# Fitting a nanobody to an EthD domain protein

The target is an EthD domain-containing protein from the fungal group Leotiomyceta, and the sequence shown may be just one domain of it.

Target sequence: MVYKVMVLAGRKDGITHDYFKSRYEQHMHLMAKLAGDAAPLKHTRWYPKHEGPDDKPVFLAGSPDSMFHDVIAEITCESEEAFGAFVQSLNTDEAKAAIAADEAGFWDRKRQSVVVIGNVEVWEGKEN

The binder is a 124-residue nanobody with three binding loops, CDR1 to CDR3. Residues are numbered sequentially along each chain, not by an antibody scheme.

Starting nanobody: DVQLVESGGGLVQPGGSLRLSCAYSGSSSSIYVADWYRQAPGKERELVAGIFYDIETGADSTNYADSVKGRFTISRDSAKNTVYLQMNSLKPEDTAVYYCNALVESDDGFYGYWGQGTQVTVSS

Backbone model:
Amino acid sequence: MVYKVMVLAGRKDGITHDYFKSRYEQHMHLMAKLAGDAAPLKHTRWYPKHEGPDDKPVFLAGSPDSMFHDVIAEITCESEEAFGAFVQSLNTDEAKAAIAADEAGFWDRKRQSVVVIGNVEVWEGKEN
Amino acid sequence: DVQLVESGGGLVQPGGSLRLSCAYSGSSSSIYVADWYRQAPGKERELVAGIFYDIETGADSTNYADSVKGRFTISRDSAKNTVYLQMNSLKPEDTAVYYCNALVESDDGFYGYWGQGTQVTVSS
Repeated sequence: MVYKVMVLAGRKDGITHDYFKSRYEQHMHLMAKLAGDAAPLKHTRWYPKHEGPDDKPVFLAGSPDSMFHDVIAEITCESEEAFGAFVQSLNTDEAKAAIAADEAGFWDRKRQSVVVIGNVEVWEGKEN
Repeated sequence: DVQLVESGGGLVQPGGSLRLSCAYSGSSSSIYVADWYRQAPGKERELVAGIFYDIETGADSTNYADSVKGRFTISRDSAKNTVYLQMNSLKPEDTAVYYCNALVESDDGFYGYWGQGTQVTVSS
């Protein structure tokens, strides 16, 4: 049974959404090298569209008070045990130091949430 | 010993210029990402500028704090394992200790370093 985790993350003050996106994508190379064979099956990143002089998300509904993230990501592993192995690959002193050094320049840990995805339900609007 | 060493600080008049250097002394390695920070007396350390080689575009990607945009330029020389911060049109509020933070990629892993800091004082 696949195991899915959602990551919500946001930028440090003083950088743009586009710079955060570029650094986050570069950060994926670091993560892949550290994880090696323990890397997830899939890592999907959604970057909310941002625009205007204030570099804010484009809302169709809702409020900036409840949505301030620069990325919404989904990590998929083969099992909970596989996810545990991925986390352990990042938990050595060397890996933690490298991750912290990279994140210091773009990632605000106070805006981060990591949650387990329970069920996924899909509504398809058209026939295949 | 492998070190990350800042240099180029000093005393300068308002409107003047300084160039800070951040040199990594290790061999067989490259700077993966580097950031300049500054800390004024009684204030928290703040991010000033950052640089990394963006493998998707094949070019350096940079960012600047709003307070320094248009005045400061970050760059790197990969052959020298050195990152530069060119600081133009300096103001008294730029007075701080400037720190370099770098993540270095080598064959056997990634390593993070902080420099010791270099003082910049802007005063008439």

The site on the target comprises two helical regions, Y19 to L34 and E94 to G105, and the loop from G14 to T16. Every structure and effect described here comes from prediction, not measurement. All changes are in the nanobody, and each mutant is made from and compared with the working design, the best found up to that point.

## CDR2 and the surrounding contacts

Q: The nanobody's F52, in CDR2, rests against the target's Y19, S22, R23 and Q26. What does F52K do?

A: The mutant scores far below the working design, and the model cannot place it reliably on the target. Lysine probably lacks the broad surface needed to cover this patch, and it would bring a positive charge near the target's R23.

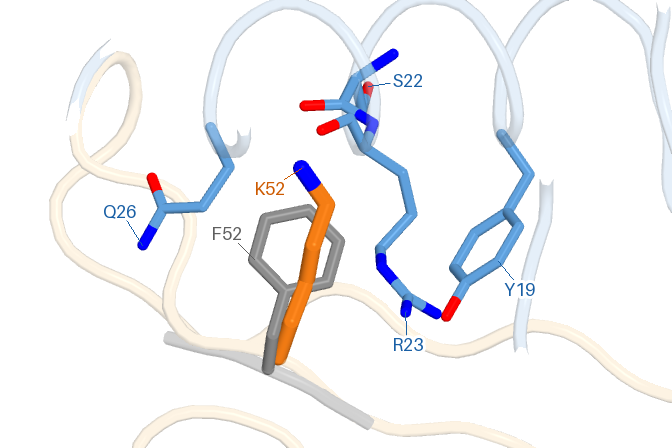
F52K, laid onto the earlier design's pose beside the target's Y19, S22, R23 and Q26, with the old side chain gray, the new one orange and target residues blue. The close-ups each come from a single predicted structure, whose polar contacts are dashed; the discussion ignores those that don't recur across predictions.

Q: D35 in CDR1 forms a salt bridge with the target's R23, I51 in CDR2 grazes its Y19, and L103 in CDR3 lies against its A98, A101 and D102. What happens with D35E, I51L and L103F together?

A: Predicted affinity falls sharply, and no dependable binding arrangement emerges. The longer acid or the larger ring might crowd the interface, but the three changes cannot be judged separately.

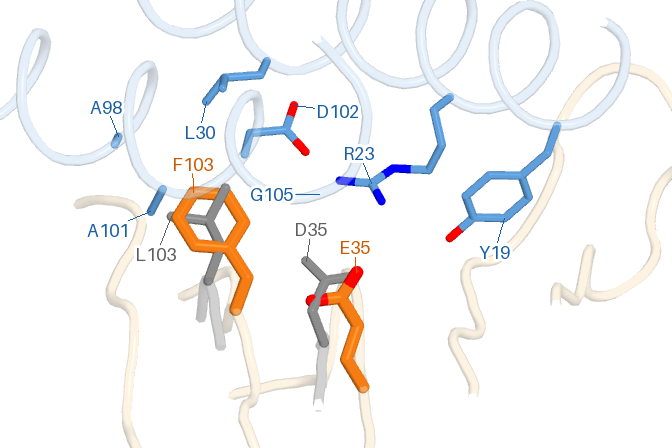
L103F and D35E, shown with target residues including R23, A98, A101 and D102.

Q: Y32 in CDR1 leans on the target's Q26 and hydrogen-bonds to its backbone. F52 covers the patch around that residue, and L103 meets the other helical region. How does the combination Y32N, F52Y and L103F fare?

A: It is a much poorer predicted binder, with an uncertain position on the target. Three contact points change at once, so even the mild-looking hydroxyl added by F52Y can be neither blamed nor cleared.

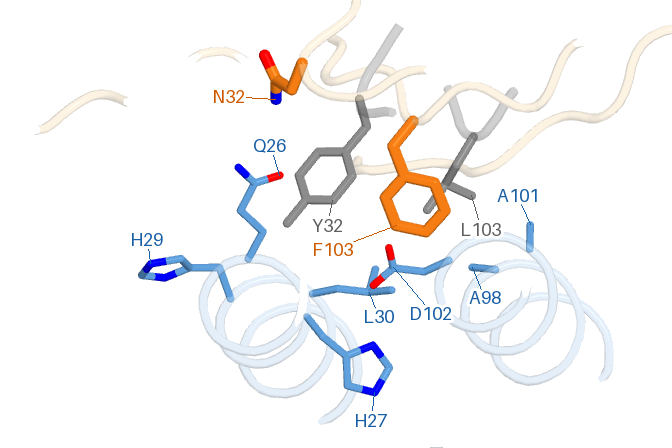
L103F and Y32N, with target residues including Q26, L30, A98, A101 and D102.

Q: What if F52P alone replaces the ring that touches the target's Y19, S22, R23 and Q26?

A: The predicted effect is strongly negative, again without a trustworthy placement. Proline is small and may also distort the loop. Since lysine does badly here too, the likely common cause is the loss of the phenylalanine ring.

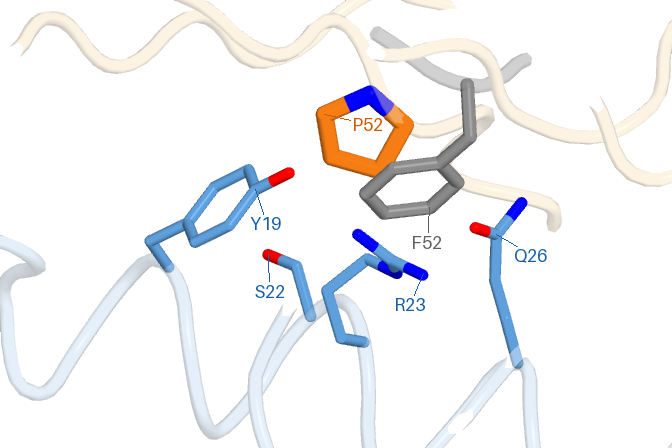
F52P beside the target's Y19, S22, R23 and Q26.

## Acidic and nonpolar contacts in CDR2 and CDR3

Q: E105 in CDR3 makes a salt bridge with the target's K33. What comes of E105D, which keeps the charge on a shorter side chain?

A: The modelled interface deteriorates. The salt bridge survives, while a hydrogen bond from the nanobody's framework residue N63 to the backbone of the target's G14 disappears. The shorter reach may force the nanobody to shift, although the contacts do not establish this.

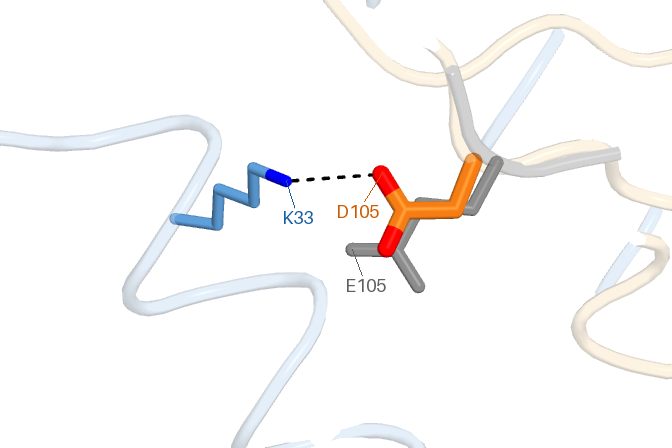
E105D and the target's K33.

Q: E56 in CDR2 sits close to the target's E25, another negative charge. How does E56S compare?

A: It scores about level with the working design, which stays as it is. Serine makes no lasting contact with the target. The repulsion it removes is probably weak, perhaps because water screens the two charges.

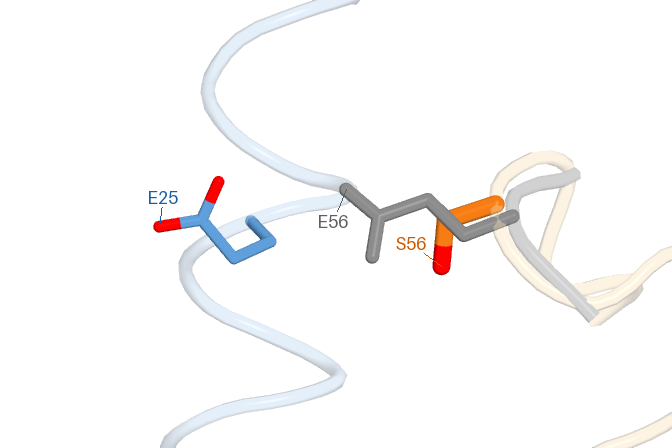
E56S and the target's E25.

Q: I55 in CDR2 touches the target's H29. In CDR3, L103 meets the target's A98, A101 and D102, and F110 meets its L30 and K33. What is the effect of I55Y, L103Y and F110W?

A: Predicted affinity drops steeply, and the model finds no convincing way to seat the mutant. All three side chains grow, so crowding is plausible. Every mutant with a ring at 103 has done badly, but always in company with other changes.

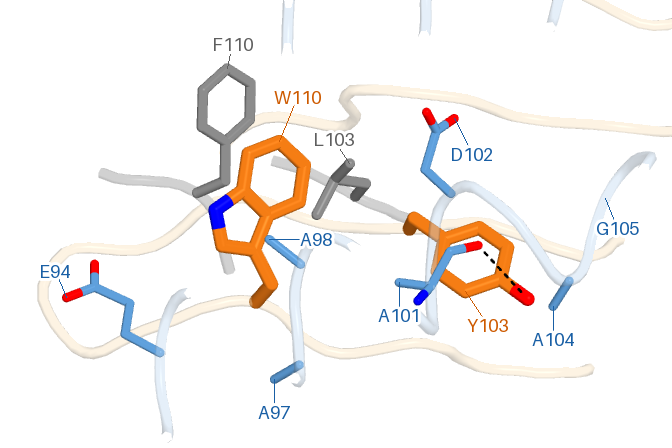
L103Y and F110W, with target residues including E94, A98, A101 and D102.

## CDR1 and the region around the target's R23

Q: D35 pairs its negative charge with the target's R23. What follows from D35S, which substitutes a small, neutral side chain?

A: The mutant scores above the working design and takes its place. S35 has no persistent target contact, but the hydrogen bonds rearrange elsewhere. The nanobody's Y32, E105 and S106 gain bonds to the target's Q26, H29 and K33, respectively, while its Y37, Y53 and N63 lose theirs to A104, Q26 and G14. A slightly different seating may more than repay the lost salt bridge.

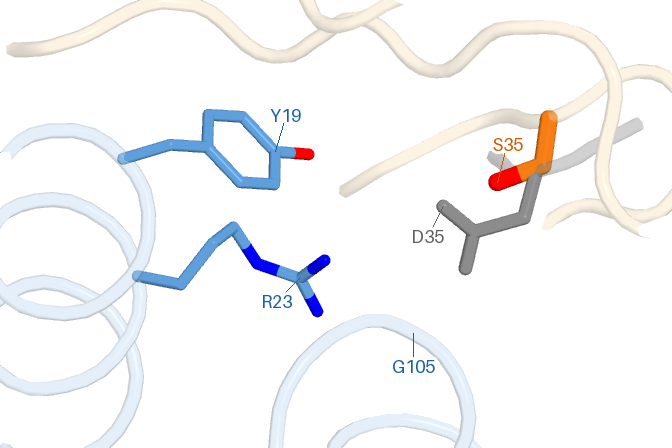
D35S with the target's Y19, R23 and G105.

Q: S29 and S35 in CDR1, and G112 in CDR3, make no regular contact with the target. How do S29G, S35D and G112A perform together?

A: The modelled interface improves, and this mutant becomes the working design. D35 recovers its salt bridge with the target's R23, A112 brushes the target's A97 and A101, and G29 stays clear. The nanobody's Y37 and Y53 regain their hydrogen bonds, and its framework residue L47 settles against the target's G105. Y32 and S106 give up some contacts.

With D35 restored, only S29G and G112A separate this design from the start, so that pair is beneficial in the predictions. The new methyl group at 112 may suit the target's alanines, but neither change is tested alone.

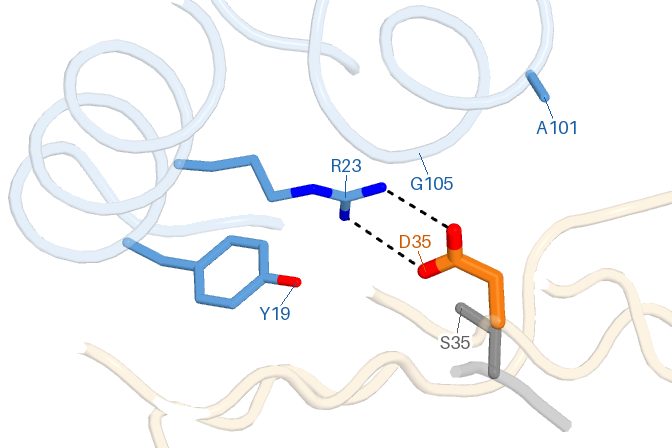
S35D with the target's Y19, R23, A101 and G105.

Q: Y32 bonds to and leans on the target's Q26, G50 in CDR2 just reaches its Y19, and F52 spans its Y19, S22, R23 and Q26. What do Y32R, G50A and F52D do?

A: This is a far poorer predicted binder, and its placement is unreliable. Two aromatic rings become charged groups. The result fits the earlier losses at 52, though the changes at 32 and 50 may contribute.

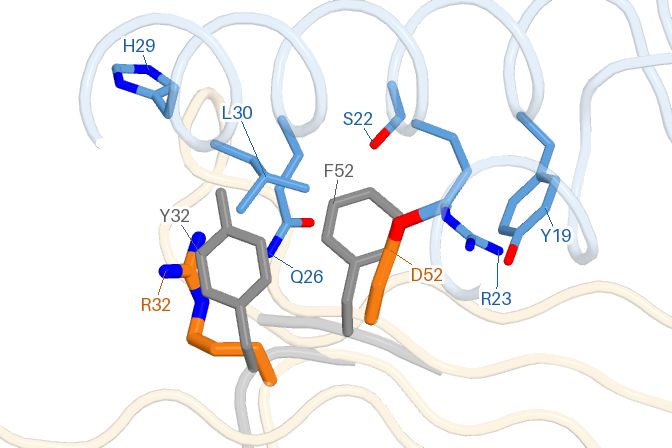
F52D and Y32R, with target residues including Y19, S22, R23 and Q26.

## Nonpolar side chains in CDR3 and CDR1

Q: In the current working design, L103 touches the target's L30, A98 and D102. What happens when L103V shortens it?

A: Predicted affinity rises, and the change is carried forward. V103 sits against the target's A101 and D102. Elsewhere, the nanobody's Y32, F110 and Y111 gain contact with the target's L30, L34 and E94, respectively. The compact valine probably lets these rings settle closer, which agrees with the poor showing of mutants carrying larger residues at 103.

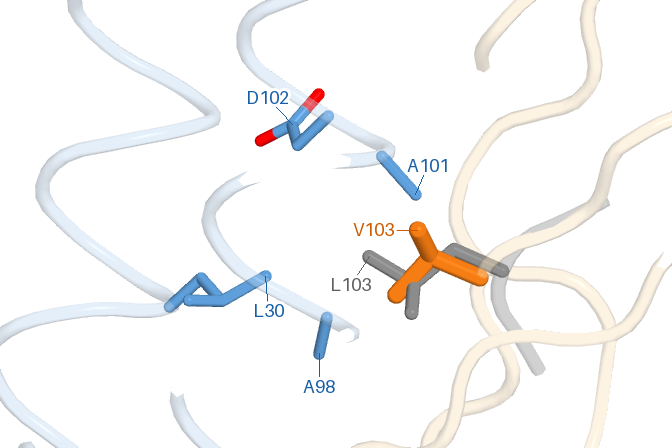
L103V with the target's L30, A98, A101 and D102.

Q: V33 in CDR1 lies along the target's R23. How does V33D, which puts an acid there, turn out?

A: The predicted effect is negative. D33 keeps the contact and forms a salt bridge with R23, but it also comes close to the target's acidic D102. That repulsion, together with the cost of stripping water from a charged group, probably outweighs the new pairing.

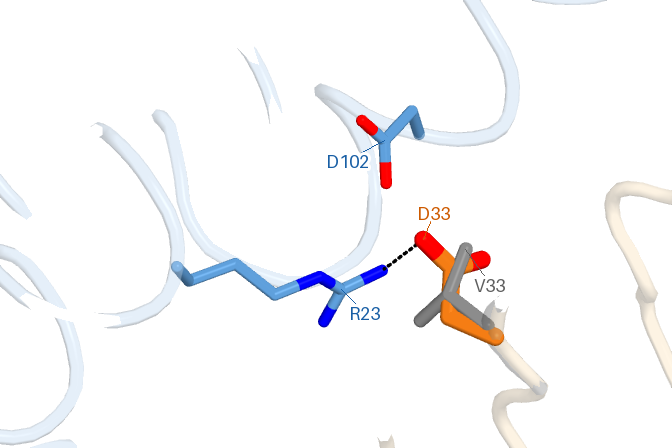
V33D with the target's R23 and D102.

Q: F110 in CDR3 rests on the target's L30, K33 and L34. What does F110K do to the interface?

A: The modelled interface deteriorates badly. K110 touches the target's E94 instead, and the nanobody's Y111 leaves E94 for the target's K33, L34 and A98. The two leucines and the carbon chain of K33 seem to favor a nonpolar ring, and the shifted tyrosine apparently cannot make up for its loss.

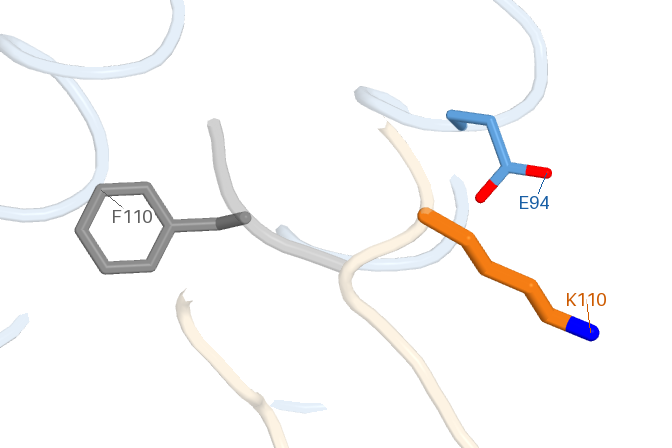
F110K and the target's E94, with the old binder laid onto the new pose.

## The rim of the interface

Q: S28 in CDR1 stays off the target, I55 touches the target's H29, and S106 in CDR3 has a backbone hydrogen bond with its K33. What is the combined effect of S28G, I55R and S106I?

A: Predicted affinity is essentially unchanged, so the working design stays. R55 only skims the target's Q26 and H29, while G28 and I106 make no consistent contact. The nanobody's Y53 also loses its backbone bond to Q26. These contacts appear dispensable, although opposing effects could be cancelling.

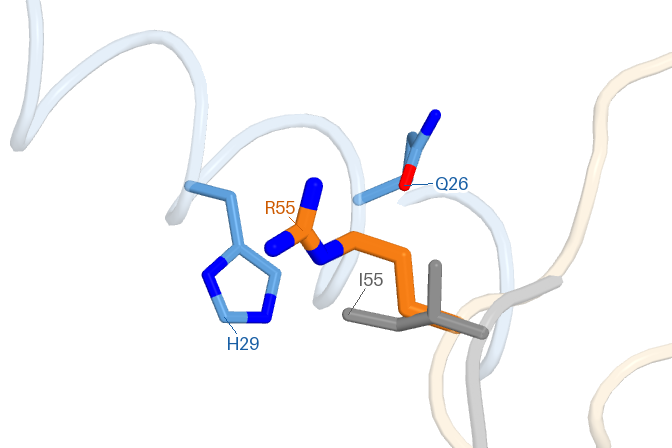
I55R with the target's Q26 and H29.

Q: What if I55V alone trims the side chain that meets the target's H29?

A: The predicted effect is neutral, and the change is not kept. Valine no longer reaches the target reliably, which suggests that the contact with H29 contributes little.

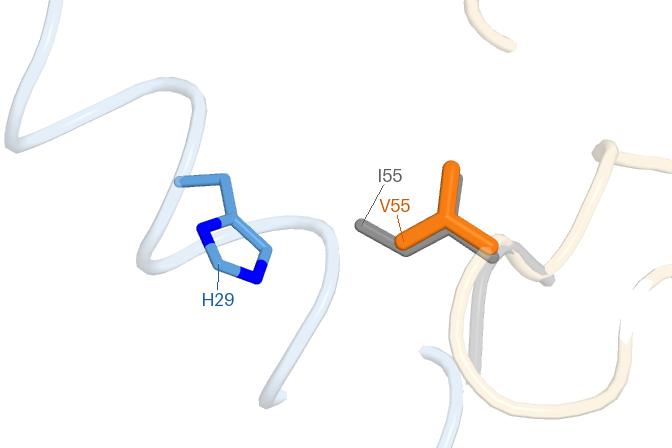
I55V and the target's H29.

Q: In the working design, D54 of CDR2 hydrogen-bonds to the target's S22. How does D54N, similar in shape but uncharged, compare?

A: The two score much the same, and D54 remains. Asparagine makes only glancing contact with the target's S22 and Q26. The original bond probably gains little over bonding to water.

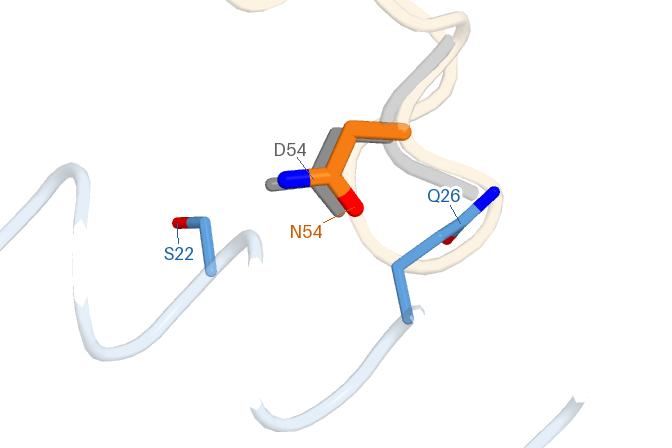
D54N with the target's S22 and Q26.

Q: S106 bonds through its backbone to the target's K33. What does the added methyl group of S106T do?

A: The mutant is neither a better nor a poorer predicted binder, and it is not adopted. The hydrogen bond persists, as is reasonable for a bond that does not use the side chain.

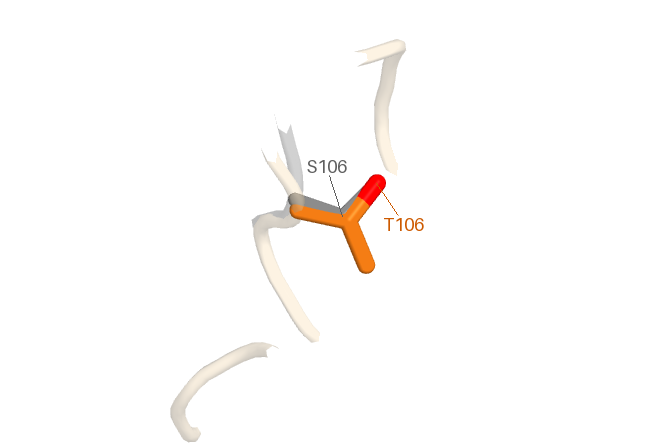
S106T, with no target residue close enough to be drawn.

## What the target wants from a binder

The best design overall carries S29G, L103V and G112A. It scores far above the starting nanobody, and its interface is predicted with confidence.

Final nanobody: DVQLVESGGGLVQPGGSLRLSCAYSGSSGSIYVADWYRQAPGKERELVAGIFYDIETGADSTNYADSVKGRFTISRDSAKNTVYLQMNSLKPEDTAVYYCNAVVESDDGFYAYWGQGTQVTVSS

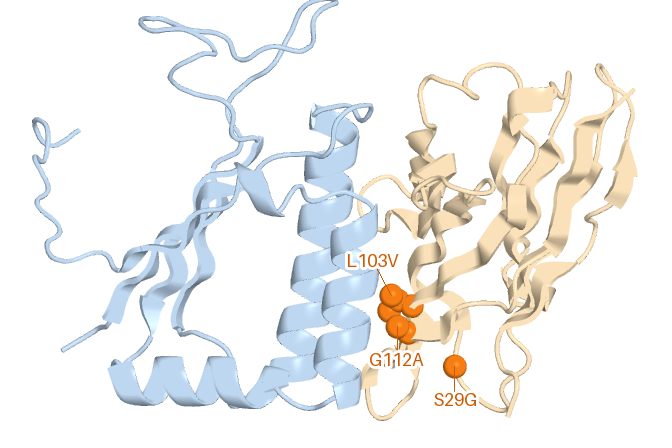
The whole final complex, with the target pale blue, the binder pale orange and side chains that differ from the start as orange spheres.

The predictions favor two aromatic anchors on the nanobody: F52 against the target's Y19, S22, R23 and Q26, and F110 against its L30, K33 and L34. The nanobody's Y32 and Y111 add contacts, though neither is changed alone. Between the rings, compact nonpolar residues fit well, with valine at 103 and 33. Alanine at 112 helps when paired with glycine at 29.

Salt bridges need individual judgment. Glutamate at 105 is preferred to aspartate for meeting the target's K33, whereas the bridge from D35 to the target's R23 is present in the best design but was dispensable in the starting one. Positions 54, 55, 56 and 106 tolerate some variation without predicted gain.

The predictions argue against lysine at either aromatic anchor, proline at 52, and an acid at 33 beside the target's D102. Less certainly, they also discourage a bulky ring at 103.